# Side-chain swaps at a nanobody interface with the thioesterase YbgC

The target was the acyl-CoA thioesterase YbgC from Neisseriaceae.

Target sequence: MSKTEVSPPAAVCFQTTLAVRVDDLNYGGHLANDAVLKLVHESRLRWLAALGFSETDIGGCGLIMTAAAVQYRAQAFHGDTLRADTGIAELSAAGFTAATLLVRTSDNVAVAAVRCRMAAFDYSAGRVRRLPQAFRERLADLAEQAV

Starting nanobody, numbered sequentially along the chain: QVQLQESGGGLVAAGGSLRLSCAASGNLFSILFRGWYRQAPGKERELVASIFYGGLINYADSVKGRFTISRDNAKNTVYLAMASLKPEDTAVYYCAAIVLQLVSEEVSVYEASDYWGQGTQVTVSS

Modelled complex:
């Protein structure tokens, strides 16, 4: 095996659509590698908002990405619409993984698989902390309901 | 690597003002957190002001109303404007950041790491 794989979500709990815009392109005219994380970040903001949270407030603290892995599977271009399929993995008191697959809607081709490790952040102390219990329970409920 | 460079410290009379700057440079994808810490002789380092990357600002109670943190994202620079300085504000002031960096290119892997500046002395005389 000469290729590292990033697993897509096993169970999708949130979907949204994203446009590939001209600012997302590299000089070769296709989706830039760093733009994938920016698109996934927008998807995560929408997901948090749908749950009644924000990136700065998941129960008296923030949410910070401590690691990410991105596997690029196909090029995407200006005018493409990508569906972001997000699921929760590795949920614990210490944090969780948001797994996202970006799929081009025109032909259902997977463009990128992304896994983001997320932790709670105590911004008055300036350090990571354990997930607030209510937030963790909300995510656990979503993981049980996903099909 | 990422480097944090503080500037703007010095000696000032009580009631005076100073403005600290901290510029971040190097191999960084994004800055997730920036904080100003201080350490007075014989005391533990304390967080006095911070910006979370979503824009949320926090201050220690001892500096509220006197210190203002701000940022210029185009320059990767954070500032601490210190007014109405007291002898109790005398300390070495440190800039710190949590920075997301690309660490592997086989599969693009990013990790967050903590970085600290070397510190700048602020001395407030009576």
């Amino acid at each position: 095996m000469s290729k590292t794989e990033v697993s897509p979500p096993a169970a999708v709990c949130f979907q949204t659509t994203l446009a590939v815009r001209v600012d997302d392109l590299n000089y070769g005219g296709h989706l830039a590698n760093d733009a994938v994380l920016k698109l996934v970040h927008e998807s995560r903001l929408r997901w948090l908002a749908a749950l009644g949270f924000s990136e700065t407030d998941i129960g008296g603290c923030g949410l910070i990405m401590t690691a990410a892995a991105v596997q690029y599977r196909a090029q995407a271009f200006h005018g493409d619409t990508l569906r972001a399929d997000t699921g929760i993995a590795e949920l614990s008191a210490a944090g969780f993984t948001a797994a996202t697959l970006l799929v081009r809607t025109s032909d259902n081709v997977a463009v990128a698989a992304v896994r983001c490790r997320m932790a709670a952040f105590d911004y008055s102390a300036g350090r990571v902390r354990r997930l607030p219990q209510a937030f963790r329970e909300r995510l656990a409920d979503l993981a049980e309901q996903a099909v | 690597q990422v480097q944090l460079q503080e500037s703007g410290g010095g000696l000032v009379a009580a009631g005076g003002s100073l403005r600290l700057s901290c510029a971040a440079s190097g191999n960084l994808f994004s800055i997730l957190f920036r904080g100003w810490y201080r350490q007075a002789p014989g005391k533990e380092r304390e967080l006095v002001a911070s910006i979370f990357y979503g824009g949320l600002i926090n201050y220690a109670d001892s500096v509220k109303g006197r210190f203002t943190i701000s940022r210029d994202n185009a320059k990767n620079t954070v500032y601490l404007a210190m007014a109405s300085l007291k002898p109790e504000d005398t300390a070495v002031y440190y800039c710190a950041a949590i920075v997301l960096q690309l660490v592997s290119e086989e599969v693009s892997v990013y990790e967050a790491s903590d970085y600290w500046g070397q510190g700048t002395q602020v001395t407030v005389s009576s």

Every structure and outcome described here was a computational prediction, not a laboratory measurement.

## CDR3 and the target strand

The first step introduced V107I/Y110N into the binder's CDR3, and the result was a large decline in predicted binding. In the starting design, V107 had rested against target T4 and Q71, while Y110 had packed against target L37 and A68 and formed a backbone-to-backbone hydrogen bond with A68. The variant could not be placed reliably on the target, so its contacts could not be read, and this step alone could not separate the two swaps. The starting design remained the current lead.

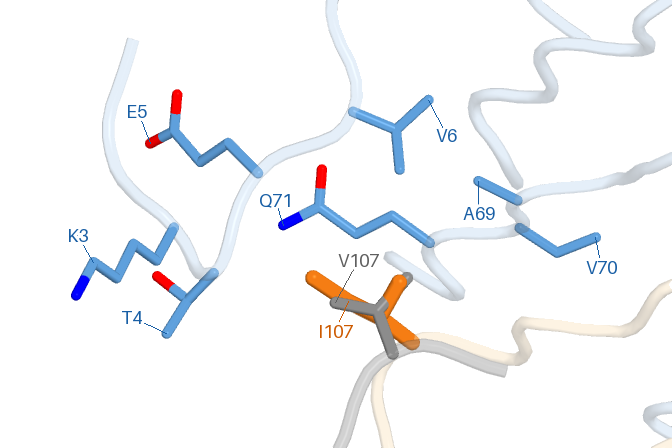
Binder swap V107I near target T4, V6 and A69 to Q71, with the old side chain in gray, the new one in orange and target residues in blue. Only one of the repeated predictions is pictured each time, with dashes for its possible hydrogen bonds; the text counts only contacts that most of the models share.

The Y110E variant was expected to bind far less tightly than the current lead. Glutamate kept the backbone bond to target A68 but lost the packing against L37 and A68, and binder F33 and F52 also shed contacts. A charged carboxylate was probably a poor substitute for an aromatic ring on this nonpolar patch.

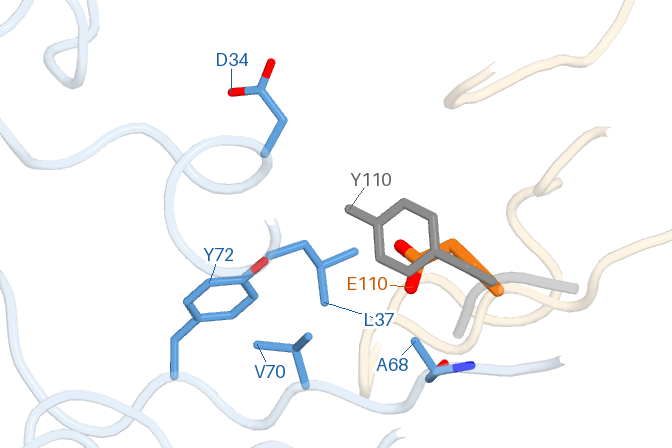
Binder swap Y110E with target D34, L37, A68, V70 and Y72.

Set against the current lead, Y110I was predicted to be worse. Isoleucine retained the backbone bond and still reached target L37, but it no longer packed against A68, and binder L32 and I98 lost touch with target I64. The loss was milder than with glutamate, suggesting that a smaller hydrophobic side chain could do part of the ring's work.

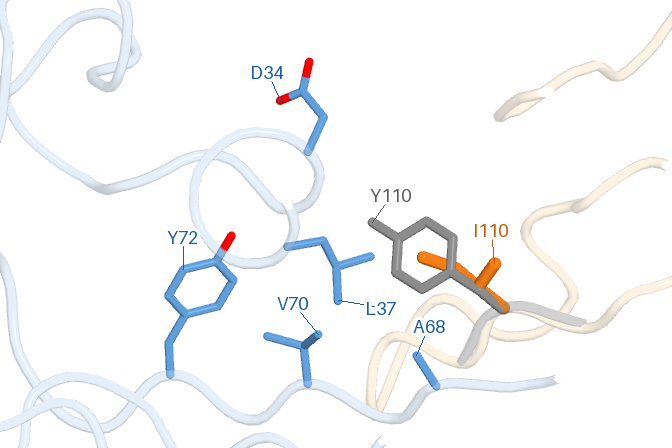
Binder swap Y110I with target D34, L37, A68, V70 and Y72.

## The CDR1 and CDR3 contacts

Introducing L32T/V107I brought a decline in modelled binding. In CDR1, L32 had lain against target I64, whereas the shorter, more polar threonine found no lasting partner. Binder I107 only grazed target T4, V6 and A69 to Q71, and the contacts of binder F33 with target G126 and binder I98 with target I64 disappeared. Either swap could have been responsible, and neither was kept.

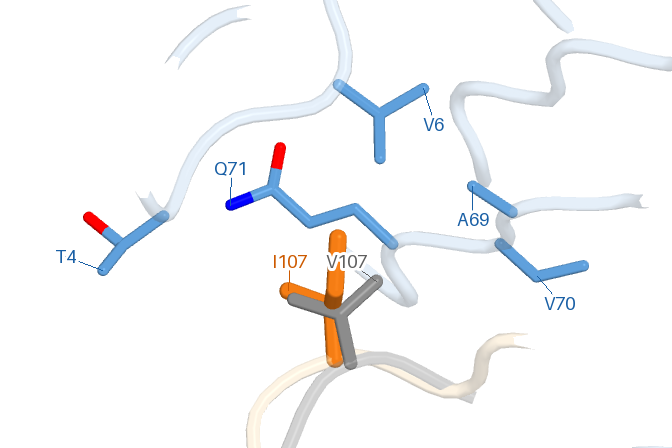
Binder swap V107I with target T4, V6, A69, V70 and Q71.

The F33W variant was expected to bind about as well as the current lead. Tryptophan at this CDR1 position touched target F121 and G126, just as phenylalanine had. The site apparently had room for a larger ring but offered it nothing more, and phenylalanine was retained.

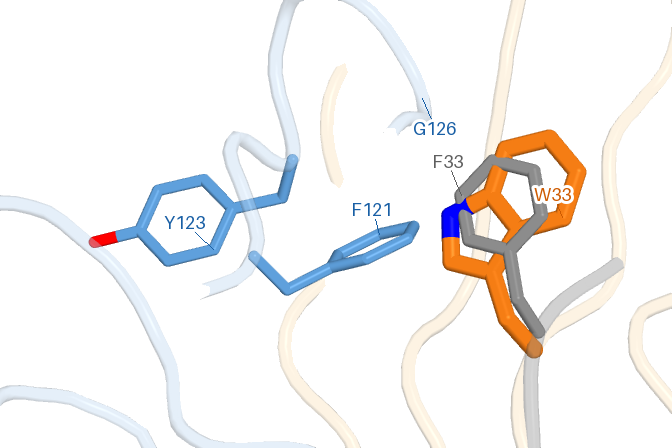
Binder swap F33W with target F121, Y123 and G126.

Compared with the current lead, Y110N alone was computed to be far worse. Like glutamate, asparagine preserved the backbone bond to target A68 while giving up the packing on L37 and A68. Binder F29 gained a contact with target N33, but binder F33 and F52 lost theirs with target G126 and T56, respectively. Since a neutral polar residue also fared badly, lost nonpolar contact seemed a better explanation than charge alone. This swap could by itself have accounted for the decline in the first step.

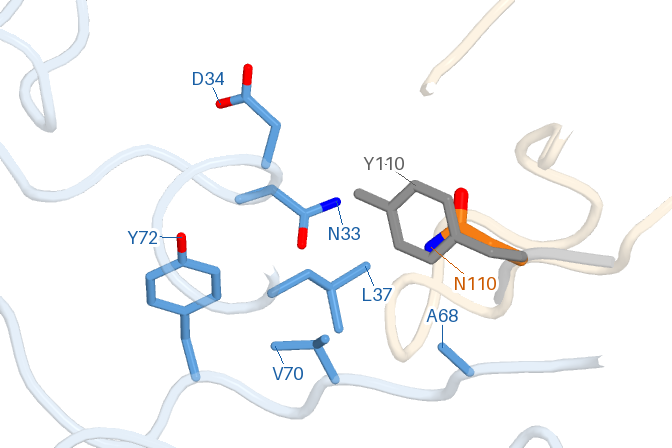
Binder swap Y110N with target N33, D34, L37, A68, V70 and Y72.

Introducing L32Q gave an improvement in predicted binding. Glutamine kept leucine's contact with target I64, extended the packing to M65 and formed a hydrogen bond to the M65 backbone, although binder F52 lost contact with I64. The side chain appeared long enough to lie along the nonpolar surface while presenting its amide to the target's main chain. This variant became the current lead.

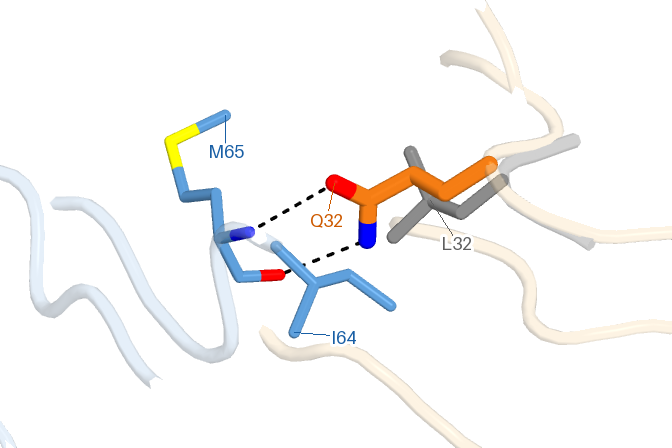
Binder swap L32Q with target I64 and M65.

## Around target Y123 and M65

The N58T variant was expected to bind less tightly than the current lead. In CDR2, N58 had rested against S124 in a target loop. Threonine instead packed against neighboring Y123 and hydrogen-bonded to its backbone. These contacts did not explain the decline, and the swap was dropped despite its added bond.

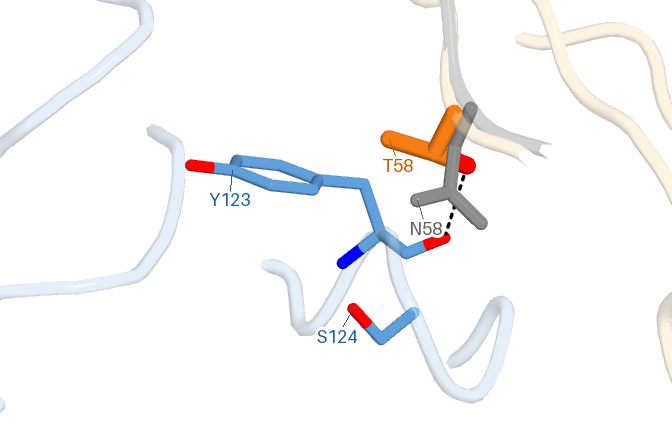
Binder swap N58T with target Y123 and S124.

Relative to the current lead, L100W was predicted to be far worse. This CDR3 leucine had made only glancing contact with target L37 and M65, yet with tryptophan no dependable binding arrangement emerged. The bulky indole may not have fitted, or may have disturbed the loop. Light contact was evidently no guarantee of spare room.

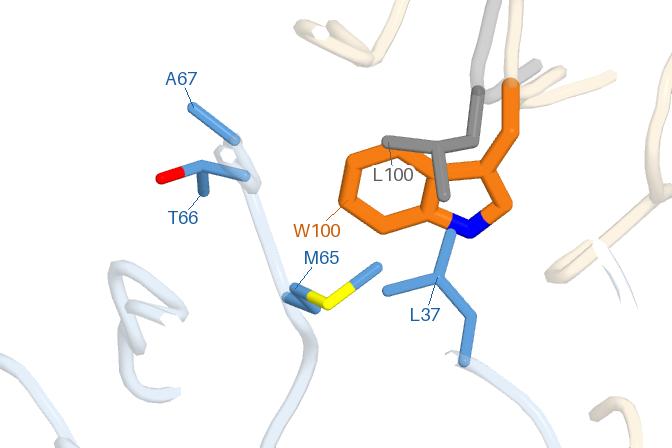
Binder swap L100W with target L37, M65, T66 and A67.

## Around target H41 and E55

Introducing F33V/Y53Q produced a decline in computed binding. Binder V33 touched target I64 and F121 but no longer reached G126. In CDR2, Y53 had packed against target H41 and E55, and glutamine kept only H41. The binder's framework residue Y37 gained hydrogen bonds to the backbone of target Y123 and G126, but binder Q32 lost its I64 contact and M65 bond, and binder L56 left target Y123. With changes so widespread, neither swap could be singled out.

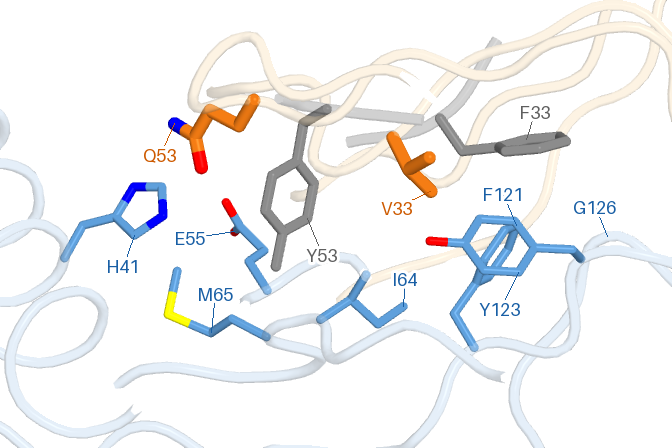
Binder swaps F33V/Y53Q with target H41, E55, I64, M65, F121, Y123 and G126.

The Y53W variant was expected to bind more weakly than the current lead. Tryptophan lay against target K38 and H41, away from E55, and binder Q32 again lost its bond to target M65. As with glutamine, the loss of contact with E55 may have mattered, and a larger ring did not compensate. The current lead still carried only L32Q.

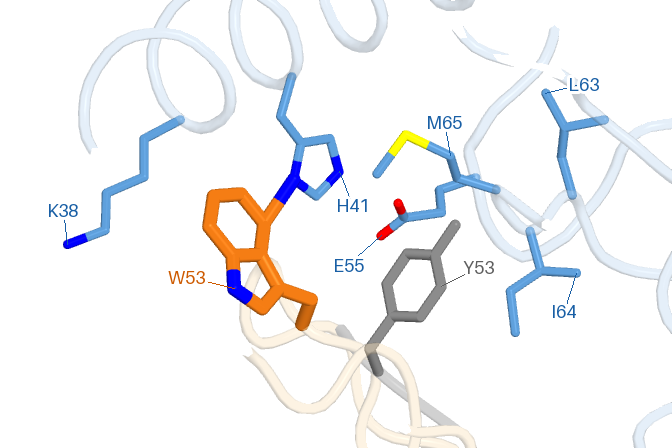
Binder swap Y53W with target K38, H41, E55 and L63 to M65.

## Along the CDR3 backbone

Set against the current lead, S108G/D114E was predicted to be better. Glycine kept serine's backbone-to-backbone hydrogen bond with target V70 and gave up its packing against Y72, while neither residue at binder position 114 touched the target consistently. The contacts therefore did not account for the gain. Glycine's flexibility might have eased pairing with the target strand, but neither swap was tested alone. Both were carried forward.

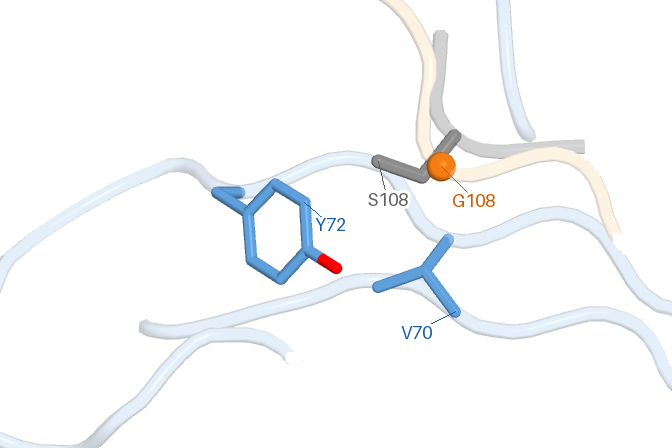
Binder swap S108G with target V70 and Y72.

Introducing E111L left predicted binding essentially unchanged. Glutamate had only brushed target T66 and A67, whereas leucine settled against A67, and the backbone of binder V107 gained a hydrogen bond to target T4. Position 111 seemed to contribute little whether charged or nonpolar, and the swap was not adopted.

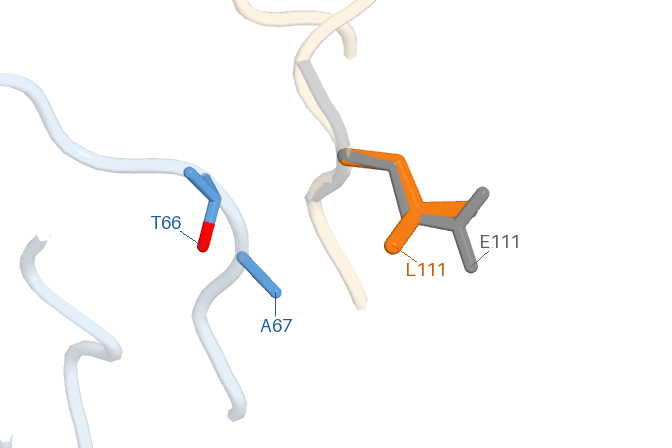
Binder swap E111L with target T66 and A67.

## The CDR2 face

The Y53K variant was expected to bind more tightly than the current lead. In that lead, tyrosine had hydrogen-bonded to target H41 and packed against H41 and E55. Lysine left H41, stayed against E55 and formed a salt bridge with it, and also hydrogen-bonded to the backbone of target L63. These gains apparently outweighed the nearby positive charge of target R44. Unlike glutamine and tryptophan, lysine had kept hold of E55, and this variant became the current lead.

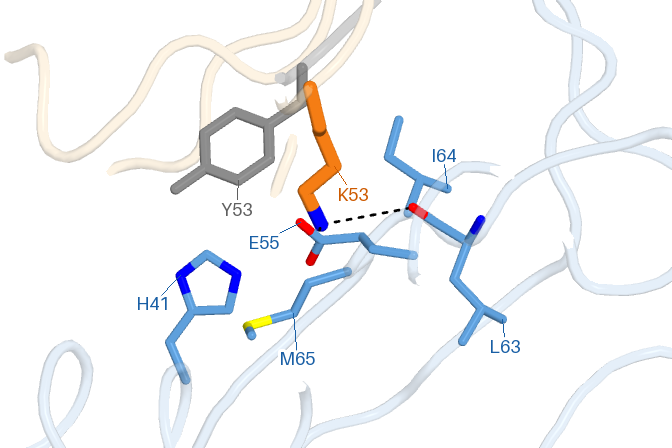
Binder swap Y53K with target H41, E55 and L63 to M65.

Compared with the current lead, F52L was computed to be far worse. Phenylalanine had spanned target T56, G62, F121 and Y123, while leucine reached only F121 and Y123. Binder N58 gained a contact with target Y123, but binder K53 lost its salt bridge and packing with target E55, and binder Q32 lost its bond to target M65. The ring probably both filled this site and helped position the polar contacts around it.

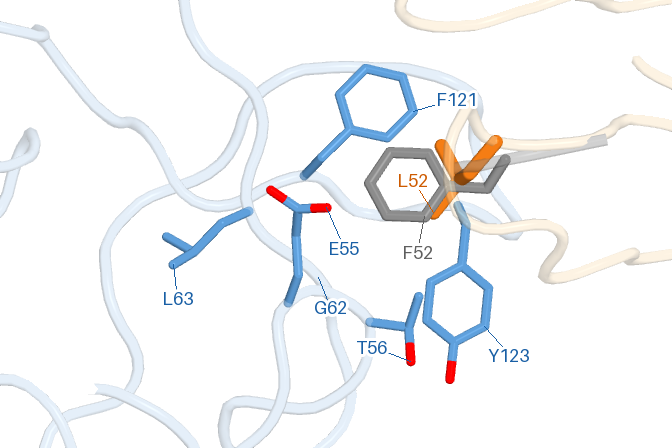
Binder swap F52L with target E55, T56, G62, L63, F121 and Y123.

Introducing S50A led to a large decline in modelled binding. Serine had hydrogen-bonded to the backbone of target Y123, and alanine, lacking the hydroxyl, made no persistent contact. Binder L47 lost target A125, binder F52 lost target G62, and the bond from binder Q32 to target M65 disappeared. The hydroxyl thus appeared to anchor the target loop against the nanobody, and serine was retained.

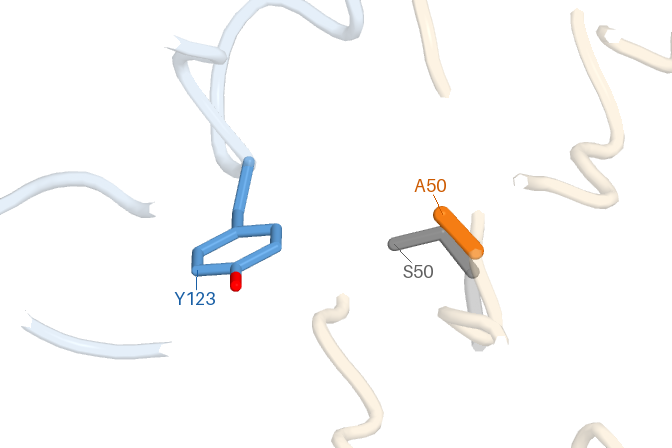
Binder swap S50A with target Y123.

The F52A/G108A variant was expected to bind less tightly than the current lead. Binder A108 kept the backbone bond to target V70, but A52 touched only target Y123. As with F52L, binder N58 gained target Y123 while binder K53 and Q32 lost their salt bridge and hydrogen bond, respectively. That resemblance pointed to the missing ring, although the swaps were not separated. The contacts did not explain why this pair cost less than F52L, and neither swap was kept.

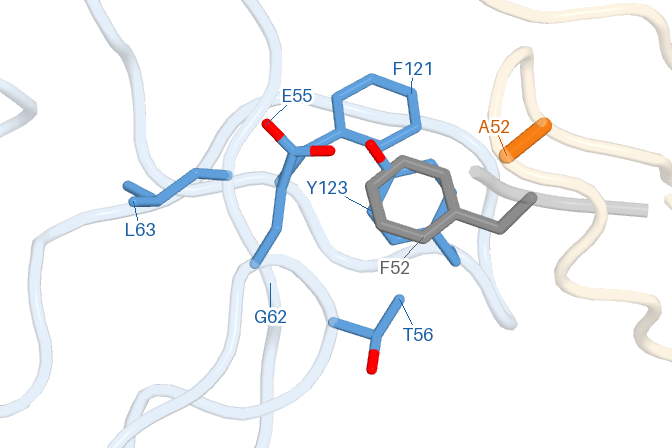
Binder swap F52A with target E55, T56, G62, L63, F121 and Y123.

## The interface as a whole

The best design carried L32Q/Y53K/S108G/D114E. It was predicted to bind far better than the starting nanobody, with a confidently modelled interface.

Final sequence: QVQLQESGGGLVAAGGSLRLSCAASGNLFSIQFRGWYRQAPGKERELVASIFKGGLINYADSVKGRFTISRDNAKNTVYLAMASLKPEDTAVYYCAAIVLQLVSEEVGVYEASEYWGQGTQVTVSS

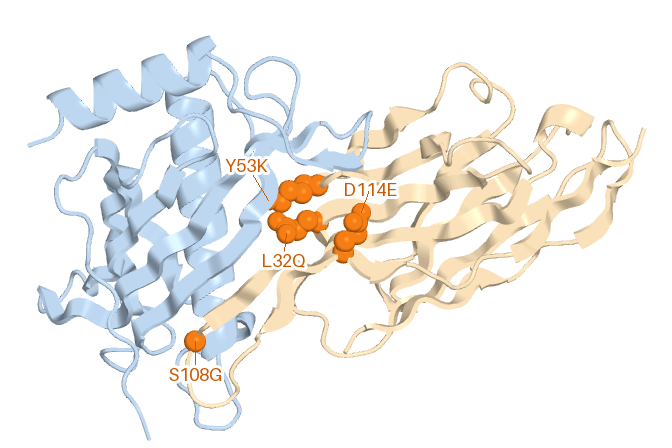
The whole final complex, with the target in pale blue, the binder in pale orange and the side chains that differ from the start as orange spheres.

The predictions favored a binder whose CDR3 backbone paired with the target strand, joining binder positions 108, 110 and 112 to target V70, A68 and T66. They also favored aromatic rings at binder Y110, against target L37 and A68, and at binder F52, among target T56, G62, F121 and Y123. Binder position 33 accepted phenylalanine or tryptophan, and binder F29, L47, L56, I98 and L100 supplied further nonpolar packing.

The preferred polar side chains each had a definite partner: glutamine at binder position 32 for the backbone of target M65, serine at 50 for the backbone of target Y123, and lysine at 53 for target E55. Glycine at 108 and glutamate at 114 were supported only as a pair. In the binder, the predictions argued against smaller or nonaromatic residues at 52 and 110, especially polar ones at 110, and against tryptophan at 53 or 100, threonine at 58, and removal of the hydroxyl at 50.